# An antibody Fv against a ribosome-associated protein

Target, a ribosome-associated protein from the Terrabacteria group: MDNKILIKNEIRLDQFLKWCRVATTGGQSKYYILNNMVRVNKISENRRSRKLKNGDLVDIENIGSFLVVSRTEDL

Starting Fv: VH: EVQLVQSGAEVKKPGSSVKVSCKASGGSFSNSGISWVRQAPGQGLEWMGGILILVGQINYAQKFQGRVTITADESTSTAYMELSSLRSEDTAVYYCAREDATDDEFLTGFLSWGQGTLVTVSS VL: NFMLTQPHSVSESPGKTVTISCTRSSGSIGFNDVYWYQQRPGSAPTTVIYRNTERPSGVPDRFSGSIDSSSNSASLTISGLKTEDEADYYCQSFDPSSLVNVFGGGTKLTVL

Modelled complex:
Amino acid sequence: MDNKILIKNEIRLDQFLKWCRVATTGGQSKYYILNNMVRVNKISENRRSRKLKNGDLVDIENIGSFLVVSRTEDL
Amino acid sequence: EVQLVQSGAEVKKPGSSVKVSCKASGGSFSNSGISWVRQAPGQGLEWMGGILILVGQINYAQKFQGRVTITADESTSTAYMELSSLRSEDTAVYYCAREDATDDEFLTGFLSWGQGTLVTVSS
Amino acid sequence: NFMLTQPHSVSESPGKTVTISCTRSSGSIGFNDVYWYQQRPGSAPTTVIYRNTERPSGVPDRFSGSIDSSSNSASLTISGLKTEDEADYYCQSFDPSSLVNVFGGGTKLTVL
């Protein structure tokens, strides 16, 4: 996996797009999600609030693929 | 006001390693990113890699993959860059630079720069 | 990955206006914010423009940034040129496709 993205716990899809800097604003994040440019585990996702967890693969059209890697809450 | 203070100049022999420190003050260290950018004499700025402190996410420029190690110590608000297997073409000024998060903005560039650390590699 | 291309040098007289371009090789210039850095000889870079058009505190309003989608470029414009503006200028953007920061090659501004 070339593009691993570390997160602390779970993260919303719209927050994730900003965290990995695909989107720089909430509006840009919203644009990507609502215009069918985002897939989670190869399935189109239109919910900004979709919770992402360790092992989820997020594909963004014309940008790339990002593997969600969660650090354990126990640490 | 964010300030970045780097360790002092170093003279190294080929094949050795150097570790440069970058101590941050001001702002939230854990909600920032620290990048390392070098500049060889008479040359432009070259991004080497960076770390997002909160989660320890680290990315390196492909050119330096395998030779550079970036770390951070939140307890001292200090980031480190170690470059191994030094060559004469690694002679450069090494800068740390900080990306801050504010309100709805995420880190995509630098608002604060360290003063630079000259690393000279000569036999 | 995309590249950012700047002219090697530009020059202009004191009091005049200069524009330094930063052209993106692939993907839209508008997809990723452009930052501009000033580096005077012997000094560390300082940020003069962030997020395409914004000035950090302490940067004079004669420095401005803009984006032009038709030429796929960003521009740094410096009006009322002063001799102290003589420096190297770099543009930069983040490339999320490979999670790297991309710098332009730099532009030497000479104030004649």

Antibody residues carry H: (heavy chain) or L: (light chain), while target residues have no prefix. Numbering is sequential along each chain. Every structure and binding outcome here was computed, and nothing was measured.

The site included a strand running from Asn3 to Ile7, the helix residue Trp19, and a loop from Arg21 to Thr24. CDR-H2 lay against the strand, CDR-H3 met Trp19 and Arg21, and H:Glu99 formed a salt bridge with Arg21. CDR-L1 touched Thr24, while CDR-L3 reached both strand and loop. Each round was built on, and compared with, the best variant so far, called the working design.

## The target strand and the Arg21 loop

Round 1 combined H:p.Gln57Tyr + L:p.Phe94Gln. H:Gln57 had hydrogen-bonded to the backbone of Lys4 and Leu6, and L:Phe94 had rested against Arg21. Predicted binding was greatly reduced. No reliable complex emerged, and the loss could not be assigned to either replacement.

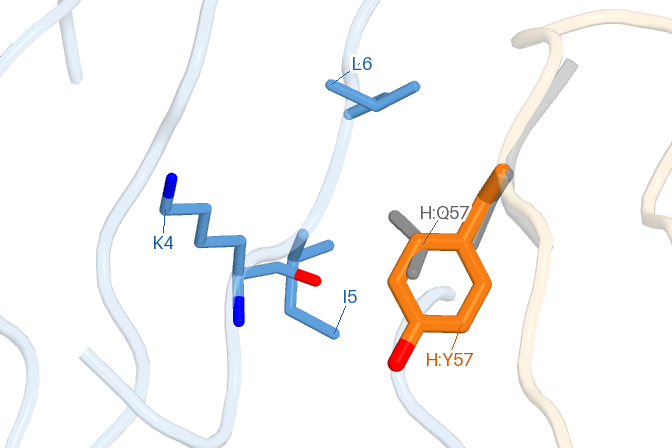
H:p.Gln57Tyr is overlaid on the earlier pose, with the old side chain gray, the new one orange, and target Lys4, Ile5 and Leu6 blue. These views use one predicted model apiece and draw its polar contacts as dashes; the discussion ignores those that don't recur across predictions.

Round 2 paired H:p.Thr108Val + L:p.Ser97Asp. The threonine had touched Arg21, and the serine had made a backbone hydrogen bond to Asn3. The variant was predicted to bind far more weakly and could not be placed with confidence. The lost hydroxyl at H:108, the added charge at L:97, or both might have been responsible.

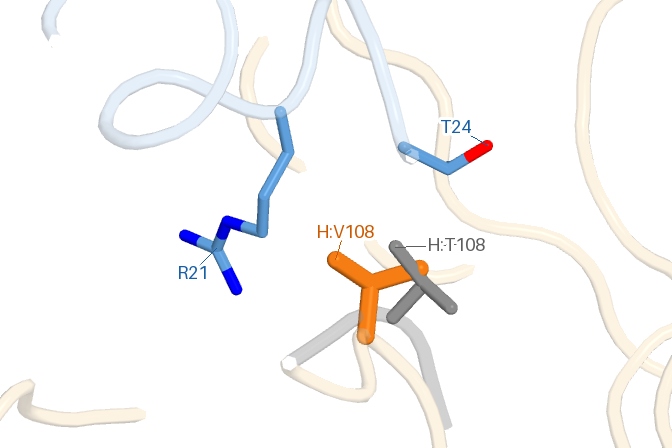
H:p.Thr108Val is superimposed on the earlier pose beside Arg21 and Thr24.

Round 3 tested L:p.Pro96Phe, where proline had nestled against Val22 and Ile63. Predicted binding fell sharply, leaving no dependable pose. Proline restricts the backbone, so a bulky phenylalanine may have both reshaped the loop and crowded this hydrophobic patch.

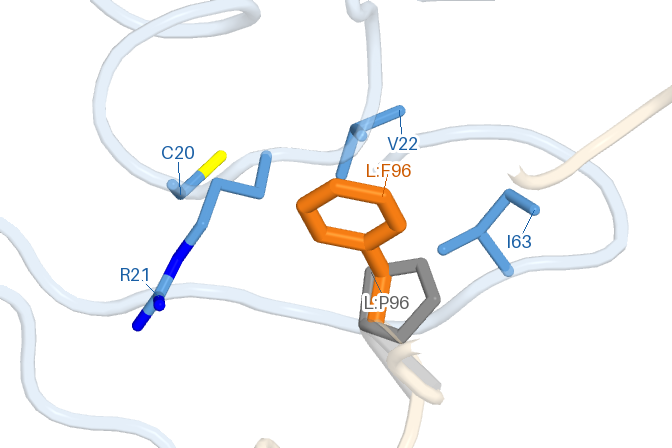
L:p.Pro96Phe is overlaid on the earlier pose near Val22 and Ile63.

Round 4 introduced H:p.Gly56Ala + H:p.Gln57Asn. The glycine had only grazed Leu6, whereas the glutamine had bonded to the strand backbone. The pair was predicted to bind much worse, and its placement was uncertain. Asparagine may have been too short to reach the strand, or alanine may have strained the loop.

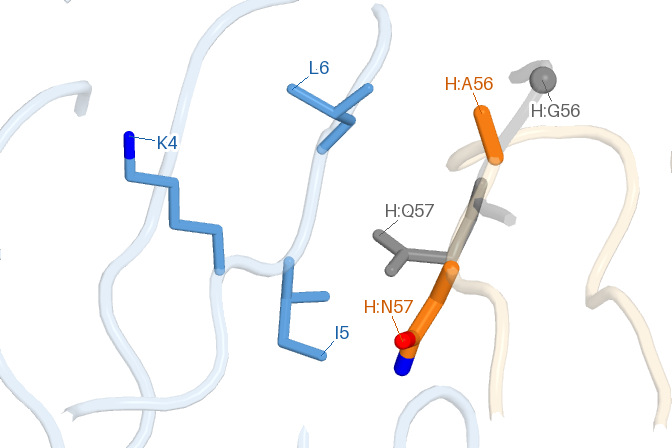
H:p.Gly56Ala + H:p.Gln57Asn appear with Lys4, Ile5 and Leu6.

In round 5, H:p.Thr108Arg replaced the threonine lying against Arg21. This was expected to reduce affinity greatly. There was no trustworthy complex to inspect, but repulsion between two arginines was a plausible cause.

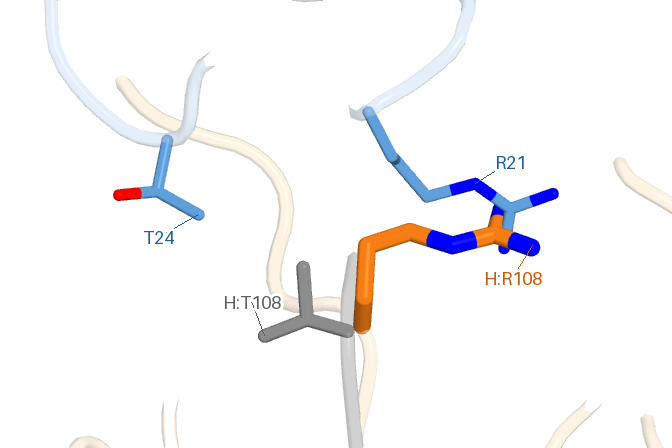
H:p.Thr108Arg is laid onto the earlier pose with Arg21 and Thr24.

Round 6 changed the same Arg21 contact with H:p.Thr108Gln. The variant was predicted to bind better and became the working design. Glutamine still lay against Arg21 and added a hydrogen bond to its backbone. A neutral amide probably offered extra reach without the cost of a positive charge.

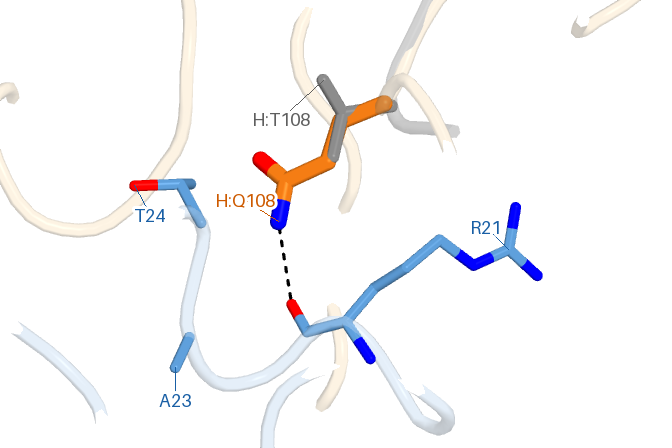
H:p.Thr108Gln is shown beside Arg21, Ala23 and Thr24.

## Gln28 and the contacts of CDR-H2 and CDR-L3

Round 7 made L:p.Phe31Ile at a residue whose backbone had hydrogen-bonded to Gln28. Predicted binding was essentially unchanged, and the replacement was not kept. Isoleucine preserved the bond, as might be expected of a contact that did not use the side chain.

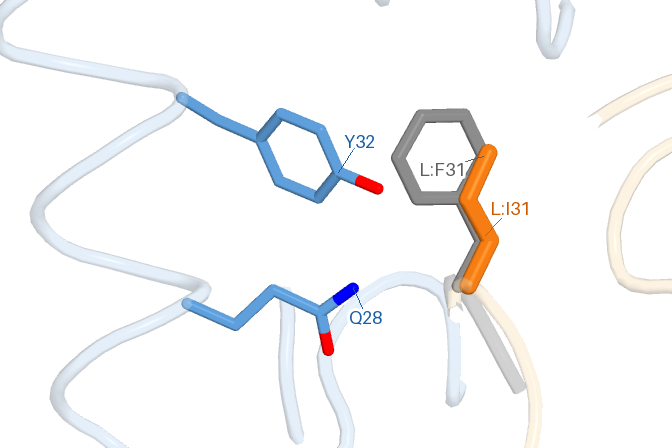
L:p.Phe31Ile appears alongside Gln28 and Tyr32.

Round 8 joined H:p.Val55Thr + L:p.Ser98Asp. The valine had sat among Leu6, Ile7, Lys8 and Trp19, with a backbone hydrogen bond to Arg71, while the serine had merely brushed Asn3. Predicted binding was strongly reduced. Threonine retained only Leu6 and Trp19, and aspartate found no stable partner. A hydroxyl may have suited this largely nonpolar patch poorly, although the aspartate could also have contributed.

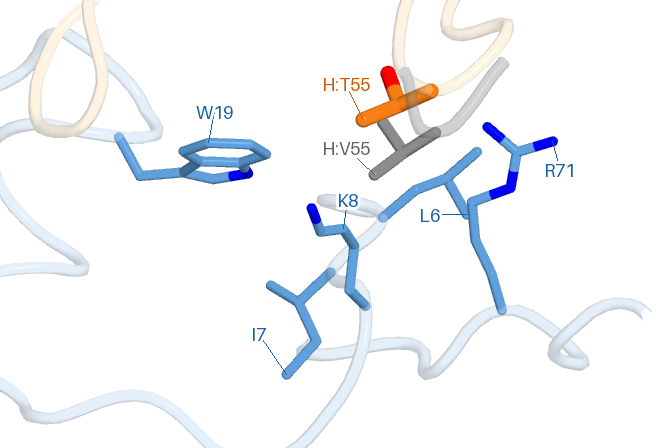
H:p.Val55Thr is shown among Leu6, Ile7, Lys8, Trp19 and Arg71.

Round 9 applied L:p.Ser97Leu to the serine whose backbone bonded to Asn3. The variant was predicted to bind far worse and had no convincing pose. That bond alone did not explain the loss, but the loop may have needed a small residue to hold its position.

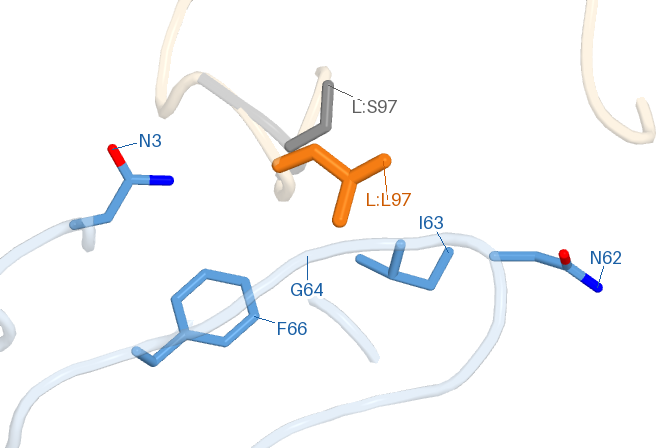
L:p.Ser97Leu is overlaid on the earlier pose near Asn3, Ile63 and Phe66.

Round 10 brought together H:p.Val55Ala + L:p.Ser97Gln, altering the valine between the strand and Trp19 and the serine at Asn3. A large drop in affinity was predicted, with no reliable geometry. Alanine might have left a cavity and glutamine might have crowded CDR-L3, but their effects were not separated.

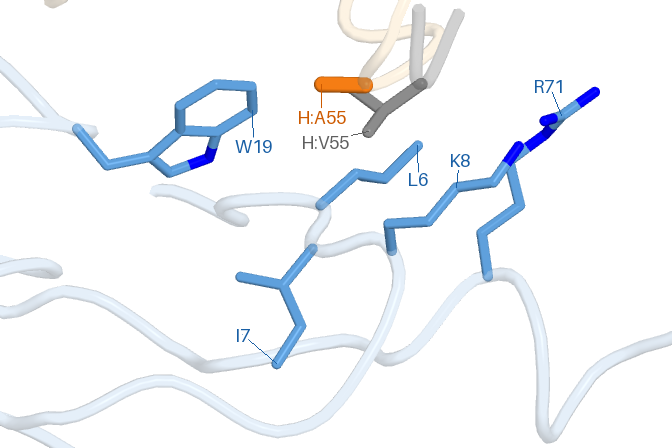
H:p.Val55Ala is superimposed on the earlier pose among Leu6, Ile7, Lys8 and Trp19.

Round 11 tried H:p.Gln57Met + L:p.Ser98Tyr. The glutamine had bonded to Lys4 and Leu6, and the serine had scarcely reached Asn3. The variant was predicted to bind much more weakly, and its contacts were unresolved. Methionine cannot reproduce an amide's hydrogen bonds, though the bulk of tyrosine was another possible cause.

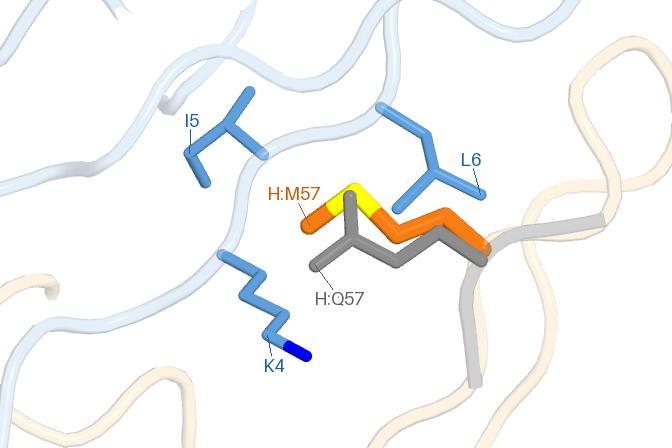
H:p.Gln57Met is laid onto the earlier pose along Lys4, Ile5 and Leu6.

In round 12, L:p.Phe94Glu exchanged the ring against Arg21 for an acid. Predicted binding dropped steeply, and no credible complex formed. Arg21 already had a charge partner in H:Glu99 and probably benefited more from an aromatic face here, a reading consistent with round 1.

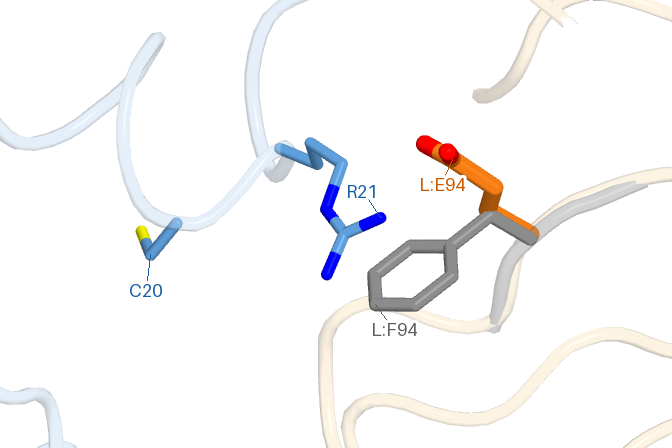
L:p.Phe94Glu is overlaid on the earlier pose beside Cys20 and Arg21.

## The surfaces at Trp19 and Ile5

Round 13 introduced H:p.Ala101Tyr, where alanine had made no lasting target contact. The variant was predicted to bind more tightly, and the tyrosine joined H:Gln108 in the working design. Its ring settled against Trp19, probably covering surface that a methyl group could not reach.

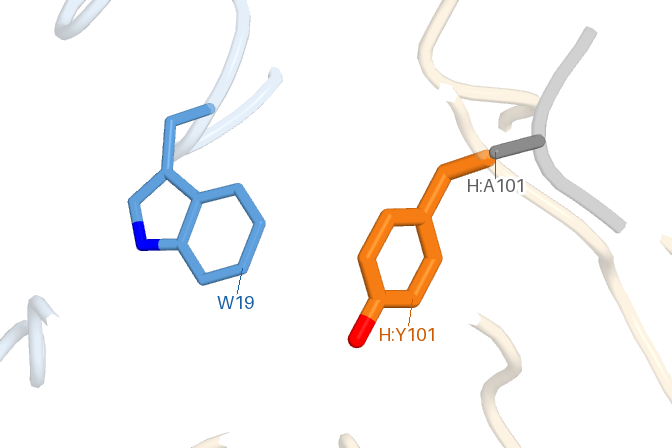
H:p.Ala101Tyr is shown with Trp19.

Round 14 tested L:p.Leu99Asp at a leucine that had leaned on Asn3 and Ile5. This was expected to reduce affinity severely. The pose was uncertain, but burying a carboxylate beside Ile5 would probably have been costly.

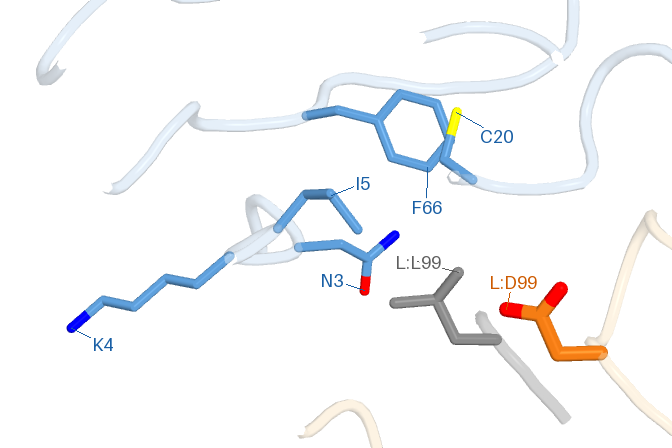
L:p.Leu99Asp appears near Asn3, Ile5, Cys20 and Phe66.

Round 15 combined H:p.Leu52Arg + H:p.Tyr101Asp. Both old residues had contacted Trp19 in the working design. The pair was predicted to bind far worse and could not be positioned reliably. Charged groups likely made poor neighbors for the indole ring, though neither replacement was tested alone.

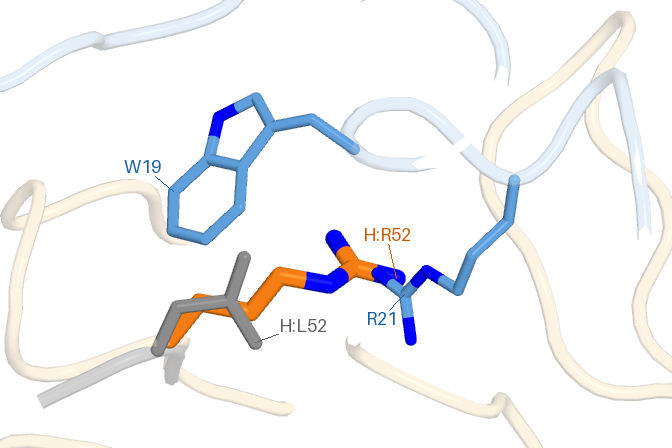
H:p.Leu52Arg is superimposed on the earlier pose with Trp19 and Arg21.

## The backbone of the Arg21 loop

Round 16 applied H:p.Gln108Thr, removing the glutamine that bonded to the Arg21 backbone. Predicted binding stayed about the same, so the working design kept glutamine. Threonine touched Arg21 and Thr24, and H:Leu52 regained contact with Arg21. These contacts may have offset the lost bond, suggesting that glutamine's advantage depended on its surroundings, which now included H:Tyr101.

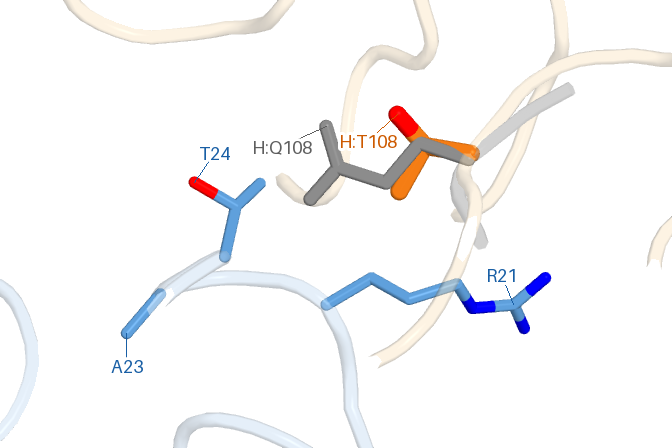
H:p.Gln108Thr is shown beside Arg21, Ala23 and Thr24.

Round 17 paired L:p.Phe31Ile + L:p.Asn32Gln. The phenylalanine had bonded through its backbone to Gln28, and the asparagine had only skimmed Arg21, Val22 and Thr24. Predicted binding was improved, and both replacements were kept. L:Gln32 hydrogen-bonded to the Val22 backbone, while L:Ile31 lost the Gln28 bond and made only faint contacts with Thr24, Gln28 and Tyr32. Since isoleucine alone had been neutral in round 7, glutamine's longer reach was a plausible explanation, but a joint effect remained possible.

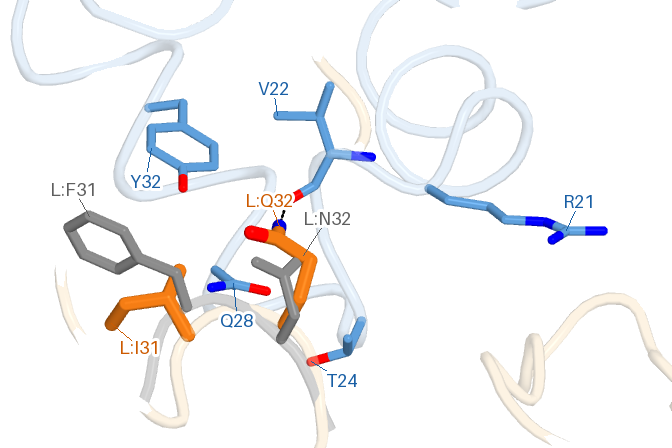
L:p.Phe31Ile + L:p.Asn32Gln appear with Arg21, Val22, Thr24, Gln28 and Tyr32.

## The whole interface

The best design overall: VH: EVQLVQSGAEVKKPGSSVKVSCKASGGSFSNSGISWVRQAPGQGLEWMGGILILVGQINYAQKFQGRVTITADESTSTAYMELSSLRSEDTAVYYCAREDYTDDEFLQGFLSWGQGTLVTVSS VL: NFMLTQPHSVSESPGKTVTISCTRSSGSIGIQDVYWYQQRPGSAPTTVIYRNTERPSGVPDRFSGSIDSSSNSASLTISGLKTEDEADYYCQSFDPSSLVNVFGGGTKLTVL

It carried H:p.Ala101Tyr + H:p.Thr108Gln + L:p.Phe31Ile + L:p.Asn32Gln and was predicted to bind far better than the starting Fv. Confidence in its modelled interface was moderate.

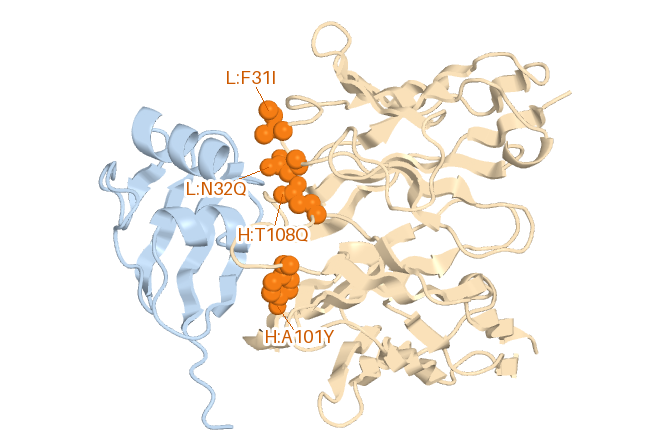
The final complex shows the target in pale blue and the Fv in pale orange, with side chains that differ from the start as orange spheres.

Along the target strand, the predictions favored glutamine at H:57 for backbone hydrogen bonds, nonpolar side chains at H:55 and L:99, and a small serine at L:97. At Trp19 they favored aromatic cover from H:Tyr101, alongside the unvaried H:Phe106.

Around Arg21, the preferred design kept the H:Glu99 salt bridge, the ring of L:Phe94 and the compact L:Pro96. Neutral amides at L:32 and H:108 reached the target loop's backbone, although threonine served about equally at H:108 once H:Tyr101 was present.

The predictions argued against acids at L:94 and L:99, arginine at H:108, and added bulk at L:96 or L:97. Less directly, paired replacements warned against disturbing H:Val55 or H:Gln57 and against placing charges beside Trp19.